The target is a DUF86 domain-containing protein.

Target sequence: MKKERTCKMFIEDIIVSINKIEEYIKDFSYEKFNSNEMVVDAVIRNFEIIGEAVNNIPKEIHDKDNNIPWKEMKGLRNMVLHEYFGIDKSIIWEIANKDLAEVKPKIKLLLKSLK

Starting antibody Fv, with VH and VL each numbered sequentially: VH: QVQLQQSGADLVRPGASVKLSCTASGFTFIKSGVHWVKQRPEQGLEWIGRILPMLEWPKYAPKFQDKATLTADTSSNTAYLQLSSLTSEDTAVYYCGRLAPDSSWGQGTTLTVSS VL: DIVMTQSQKLMSTSVGDRVSITCKASQIVENWVAWYQQKPGQSPKPLIYLASNRHTGVPDRFTGSGSGTDFTLTINNVQSDDLADYFCLQDFGKLYTFGAGTKLELK

In silico complex, binder last:
Amino acid sequence: MKKERTCKMFIEDIIVSINKIEEYIKDFSYEKFNSNEMVVDAVIRNFEIIGEAVNNIPKEIHDKDNNIPWKEMKGLRNMVLHEYFGIDKSIIWEIANKDLAEVKPKIKLLLKSLK
Amino acid sequence: QVQLQQSGADLVRPGASVKLSCTASGFTFIKSGVHWVKQRPEQGLEWIGRILPMLEWPKYAPKFQDKATLTADTSSNTAYLQLSSLTSEDTAVYYCGRLAPDSSWGQGTTLTVSS
Amino acid sequence: DIVMTQSQKLMSTSVGDRVSITCKASQIVENWVAWYQQKPGQSPKPLIYLASNRHTGVPDRFTGSGSGTDFTLTINNVQSDDLADYFCLQDFGKLYTFGAGTKLELK
């Protein structure tokens, strides 16, 4: 089994989880997001999935693209595990609505570059 | 109440670098993003960027992408703004803070870049 | 970049008056607008967040309104202590941007 196929699967998992987050918050205001604990929890779950997927991608792939915030994305798992109760929902919203939207096209370009 | 204590005024030469600090008390930074804002004399406020301290995830305004470096040390509740290749245009008051929805600002640090 | 325009750079008023300070976004920002007050030699102080919510300790005479692109900070019964610069901020977009400010002074 080639490591490239396994790596490709984890990169695809990142994209799938970003797409799920976008769907969950589609047409939400922050006020609606902040008051909907079920959606907040679904977003946090997908942060965990993204962080775990990044953790399973080989370092040499991370080194191929310095424009992707790999360390930060890996930390999404740790943030949830370390006490997400202490993190303002406005920060969860900013990551979900802004930061991951900036990352998604970069991840898609990386996926295209792998055969 | 969150209080933000910034480092004292600094006088530096053109071409040098400086590292400004911002320390929270009575509350940990881990819950919030830390923003940095520049204000030149008799001018408006310019957003430099913000860092998510737990993730060490910075974001910069394009104008400051090559000028500023944001870091944080969660063990000391301190955020840092490093400014490089200083010129007279960098003479300003620099504020750290939390922005909306739960806003608080430090007292500001006056930086003077003297020719 | 989303530009926040405060078309009134300077406003003169009297104690007891009602003043409206406007801010227009170049794109829809929903209700992601905050207002700040800054007095000479001081750091900015928060007044309003999410367009219309007063920050803790802000007097009732300060009200915020608007959504989308057009936002207003209204000061009823202006006091001498309200002489300051007033800035709007949007934090809807990828980048945060401030208006250029409106200075309020007494006649």

Nothing here comes from a binding experiment; every structure and outcome is predicted.

Q: What does VH A100G do?

A: Ala100, in CDR-H3, makes no steady contact with the target. The substitution is predicted to be neutral. Glycine makes none either, so the methyl group seems dispensable. The starting design remains the baseline.

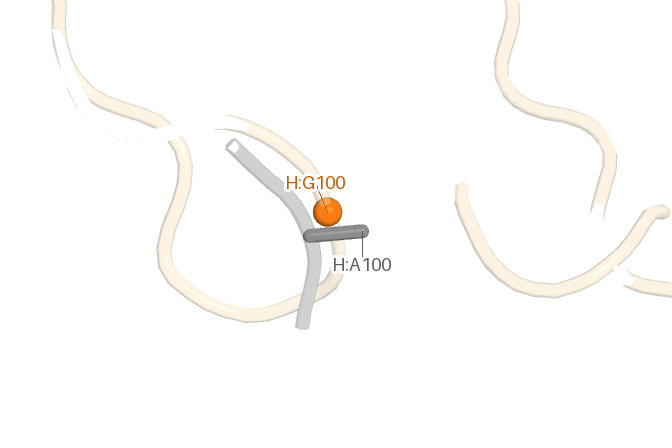
VH A100G, with no target residue near enough to draw; close-ups show old side chains in gray, new ones in orange and target residues in blue. Only one of the repeated predictions is pictured each time, with dashes for its possible hydrogen bonds; the text goes by what most predictions agree on, which may be fewer bonds.

Q: What happens with VL Y96K?

A: Tyr96, in CDR-L3, grazes target Glu94 and Lys98. The mutant performs about like the baseline in silico and is not kept. Lysine only brushes Glu94, forming no salt bridge, while VL Leu50 gains contact with target Tyr30.

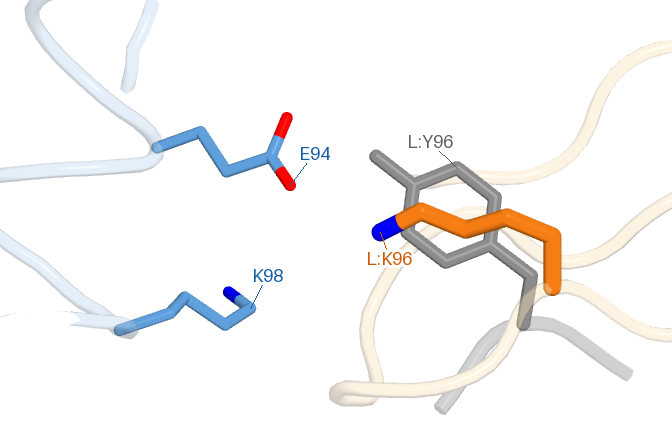
VL Y96K beside target Glu94 and Lys98.

Q: How does VH R50Y fare?

A: Arg50, in CDR-H2, forms salt bridges with target Glu94 and Asp99. Tyrosine is predicted to weaken binding greatly and is rejected. No reliable binding pose emerges, probably because an uncharged ring cannot satisfy the two carboxylates.

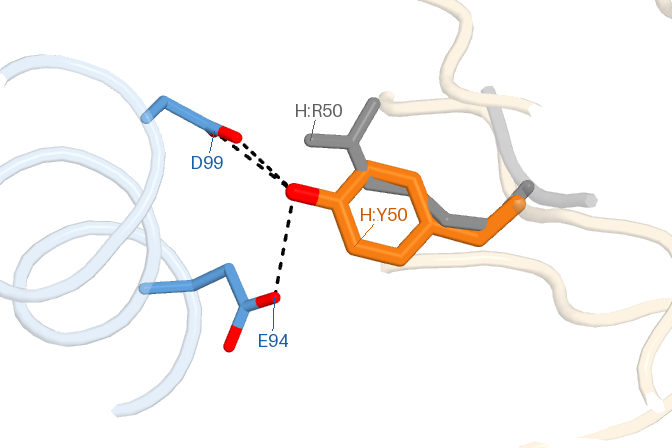
VH R50Y with target Glu94 and Asp99.

Q: And VH L52G?

A: Leu52, also in CDR-H2, rests against Ile91 and Ile95 on a target helix. This mutant underperforms badly in silico and is dropped. Its placement is uncertain, but removing the side chain likely leaves a hydrophobic patch uncovered and loosens the loop.

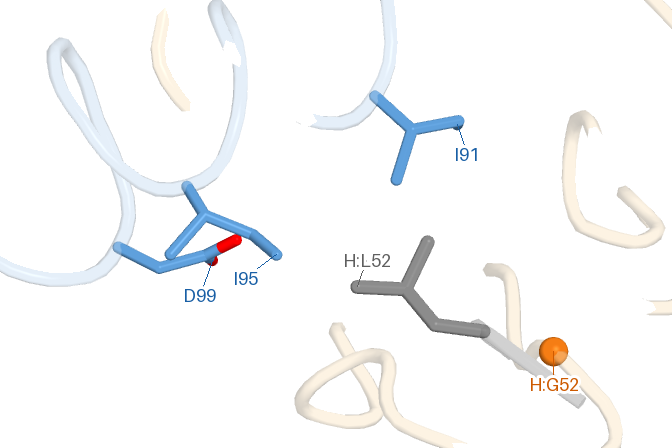
VH L52G overlaid on the baseline's pose, with target Ile91, Ile95 and Asp99.

Q: What about VL Y96F?

A: Tyr96 lies at the edge of target Glu94 and Lys98. Removing its hydroxyl is predicted to be deleterious, so tyrosine stays. The complex cannot be modelled with confidence. Since lysine is tolerated, a polar tip may matter more than the ring in these charged surroundings.

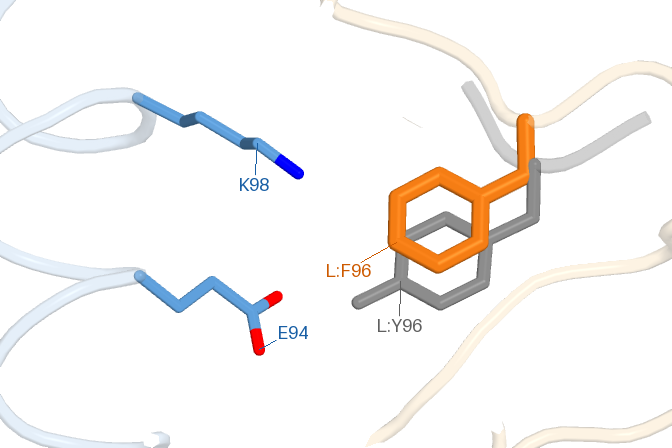
VL Y96F near target Glu94 and Lys98.

Q: What is the effect of VH G33I?

A: Gly33, in CDR-H1, hardly reaches target Ile91. The substitution is predicted to strengthen binding greatly, and this mutant becomes the baseline. Isoleucine packs against target Ile91 and Glu94, probably filling a gap with hydrophobic bulk.

Elsewhere, VH Trp57 gains contact with target Ile95, VL Trp32 with Ser29, and VL Tyr96 with Lys98. VH Lys31 loses its backbone hydrogen bond to target Asp88, and VH Lys59 its salt bridge to Asp99.

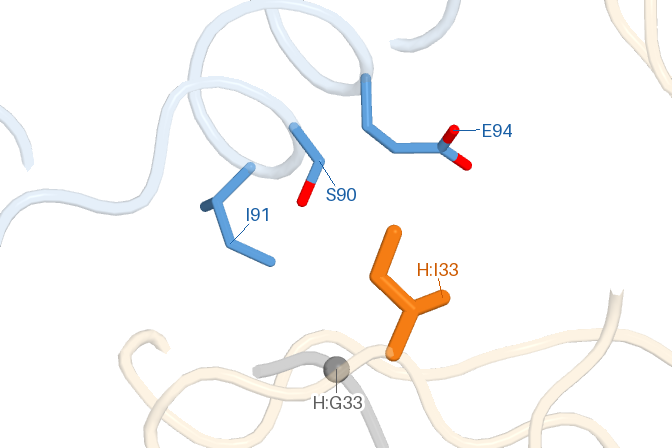
VH G33I with target Ser90, Ile91 and Glu94.

Q: How does VH R50Y + VL F92I + VL Y96S compare?

A: Arg50 pairs with target Glu94 and Asp99, Phe92 in CDR-L3 skims Asn97 and Lys98, and Tyr96 now hydrogen-bonds to Glu94 and leans on Lys98. The combination is predicted to be strongly deleterious and is discarded. It yields no trustworthy pose. R50Y could suffice to explain this, given its earlier result, but the VL effects cannot be separated.

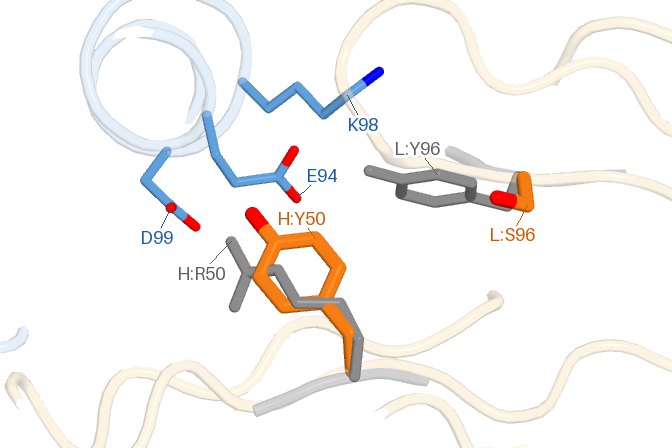
VH R50Y and VL Y96S overlaid on the baseline's pose, with target Glu94, Lys98 and Asp99.

Q: What does VL E30M do?

A: Glu30, in CDR-L1, just touches target Ser29. Predicted binding is essentially unchanged, and the baseline stands. Methionine finds no steady partner. VH Lys31 gains packing against target Asp88 while VL Trp32 loses it against Tyr30, changes that may offset each other.

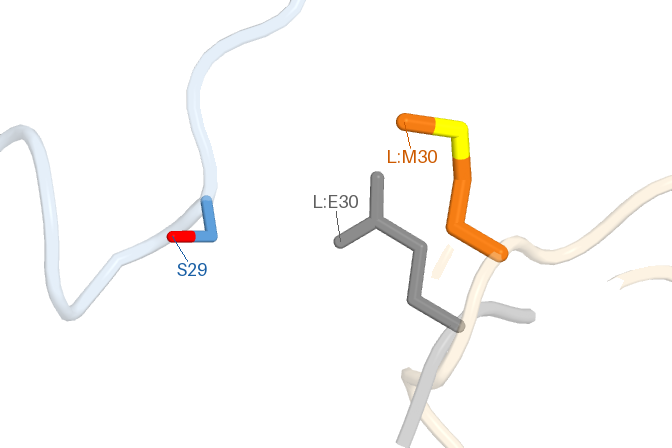
VL E30M next to target Ser29.

Q: What follows from reversing a charge with VL K94E?

A: Lys94, in CDR-L3, lightly contacts target Lys98 and Ala101. The reversal is predicted to be neutral and is not adopted. The glutamate lies against target Glu102, where added packing or exposure to water may compensate for the like charges.

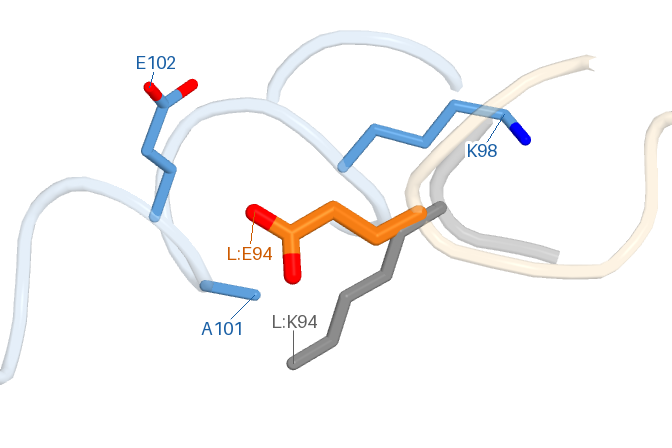
VL K94E with target Lys98, Ala101 and Glu102.

Q: How does VH M54I + VL E30M + VL N31T fare?

A: Met54, in CDR-H2, packs against target Met79 and Glu83. In CDR-L1, Glu30 grazes target Ser29 and Asn31 has no stable partner. The mutant outperforms the baseline in silico, and all three substitutions carry forward.

Ile54 keeps the Met79 contact, while neither VL residue engages the target steadily, so the contacts do not explain the gain. E30M alone is neutral, which suggests a role for the others or for the combination, but neither M54I nor N31T is tested singly.

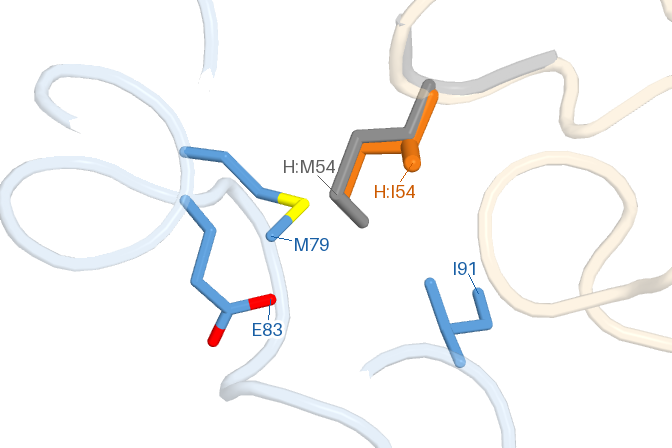
VH M54I with target Met79, Glu83 and Ile91.

Q: What happens with VL F92A?

A: Phe92 makes only glancing contact with target Asn97 and Lys98. The mutant is level with the baseline in silico, and phenylalanine stays. Alanine brushes the same two residues, suggesting that the ring contributes little here.

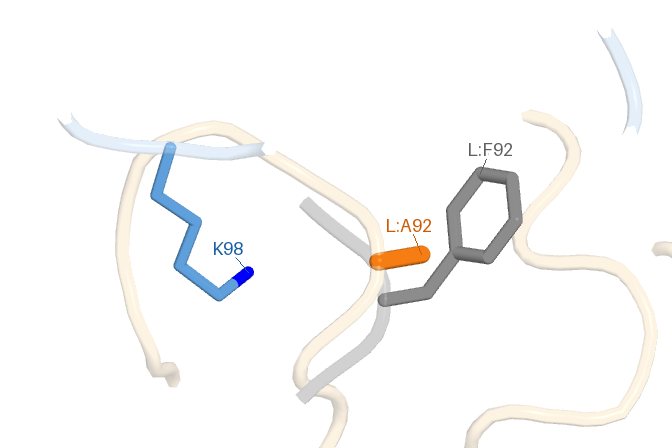
VL F92A beside target Lys98.

Q: What about VH L55W?

A: Leu55, in CDR-H2, sits against Gly75 and Met79 on a target helix. The substitution is predicted to weaken binding sharply and is rejected. Tryptophan keeps both contacts, hydrogen-bonds to the Gly75 backbone and reaches target Ile87, Ile91 and Ile95. However, VH Ile54 loses its packing against target Met79, and VL Tyr96 against Glu94. The bulky ring probably wedges its neighbors out of position.

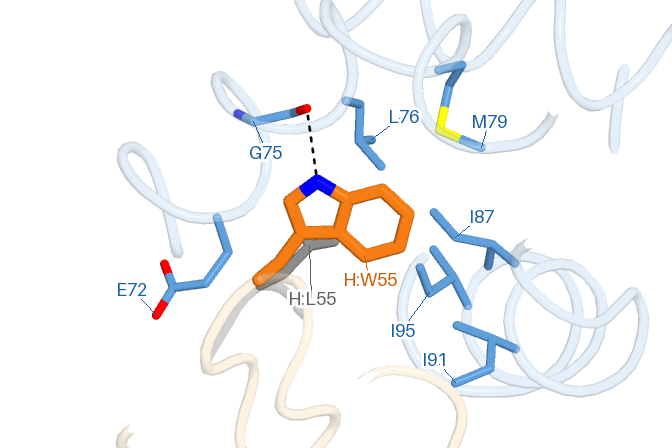
VH L55W among target Glu72, Gly75, Leu76, Met79, Ile87, Ile91 and Ile95.

Q: What is the effect of VL D91G?

A: Asp91, in CDR-L3, hydrogen-bonds through its backbone to target Lys98. Glycine is predicted to be beneficial and enters the baseline. The bond survives, as it needs no side chain. VL Met30 now packs against target Asp27 and Ser29, and VL Thr31 hydrogen-bonds to Glu31.

In exchange, VH Lys31 loses a hydrogen bond to the backbone of target Phe85, VH Leu52 its contact with Glu94, and VL Trp32 its contact with Ser29. Removing a carboxylate may let VL settle better against this acid-rich surface.

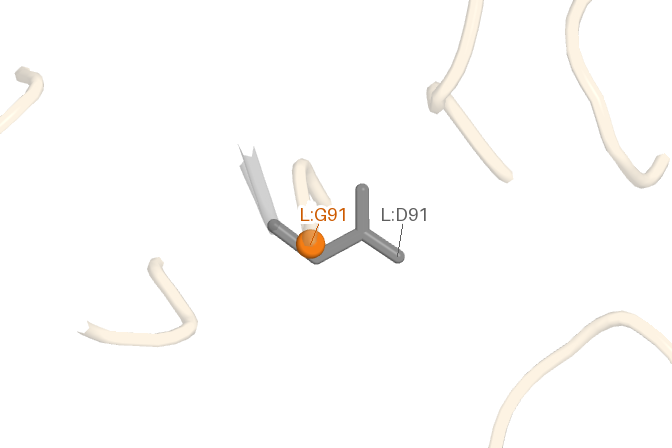
VL D91G, with no target residue close enough to draw.

Q: What does VH E56D do?

A: Glu56, in CDR-H2, scarcely meets target Glu72. Shortening it is predicted to be neutral, so glutamate remains. Aspartate forms a salt bridge with target Lys71, but the pair may be too exposed to water to add much.

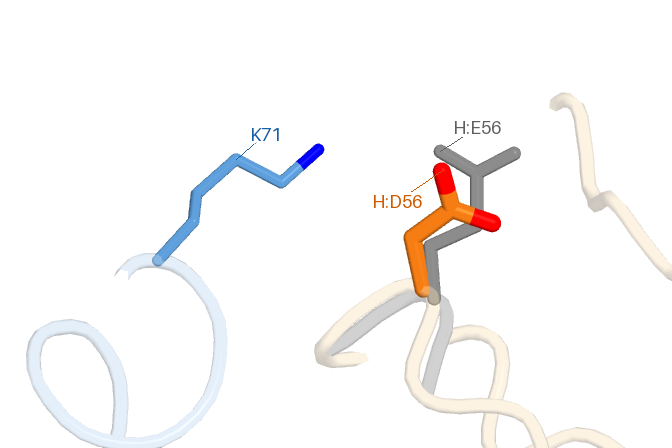
VH E56D with target Lys71.

Q: And VL K94Q?

A: Lys94 still only skirts target Lys98 and Ala101. The mutant neither outperforms nor underperforms in silico and is not kept. Glutamine hydrogen-bonds to the backbone of target Asn97 and packs against Lys98, which also gains a hydrogen bond from VL Tyr96. With positive, negative and uncharged residues all tolerated, charge seems unimportant at this position.

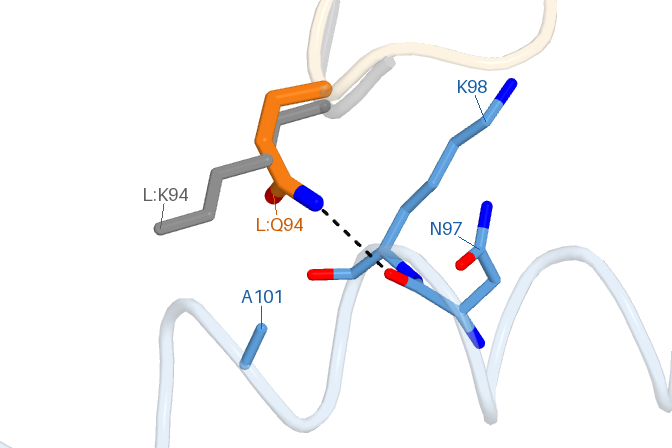
VL K94Q with target Asn97, Lys98 and Ala101.

Q: Which design is best overall?

A: It carries VH G33I + VH M54I + VL E30M + VL N31T + VL D91G. It far outperforms the starting design in silico, and its interface is modelled with confidence.

Final sequence: VH: QVQLQQSGADLVRPGASVKLSCTASGFTFIKSIVHWVKQRPEQGLEWIGRILPILEWPKYAPKFQDKATLTADTSSNTAYLQLSSLTSEDTAVYYCGRLAPDSSWGQGTTLTVSS VL: DIVMTQSQKLMSTSVGDRVSITCKASQIVMTWVAWYQQKPGQSPKPLIYLASNRHTGVPDRFTGSGSGTDFTLTINNVQSDDLADYFCLQGFGKLYTFGAGTKLELK

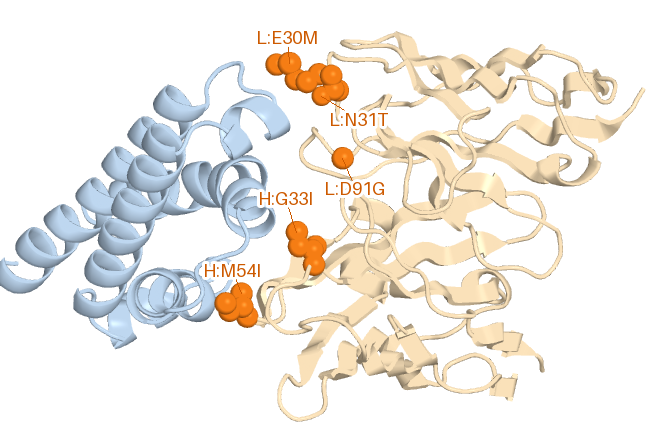
The final complex, with the target pale blue, the binder pale orange and side chains that differ from the start as orange spheres.

Q: What does this target want from a binder?

A: The predictions favor hydrophobic cover for its helices: isoleucine at VH 33 against target Ile91 and Glu94, leucine at VH 52 against Ile95, and leucine at VH 55 against Gly75 and Met79. VH Ile54 and Trp57 extend this cover, though their individual contributions are untested.

Target Glu94 and Asp99 call for a positive partner, supplied by VH Arg50, while VH Lys59 pairs with Glu102. On VL, the predictions favor glycine at 91, whose backbone meets target Lys98, and a polar-tipped residue such as tyrosine at 96. VL Met30 and Thr31 engage the target from Asp27 to Glu31 once Gly91 is present.

The predictions argue against tyrosine at VH 50, glycine at VH 52, tryptophan at VH 55 and phenylalanine at VL 96. VH 56, VH 100, VL 92 and VL 94 tolerate the substitutions tried, and extra contacts at the rim bring no predicted gain by themselves.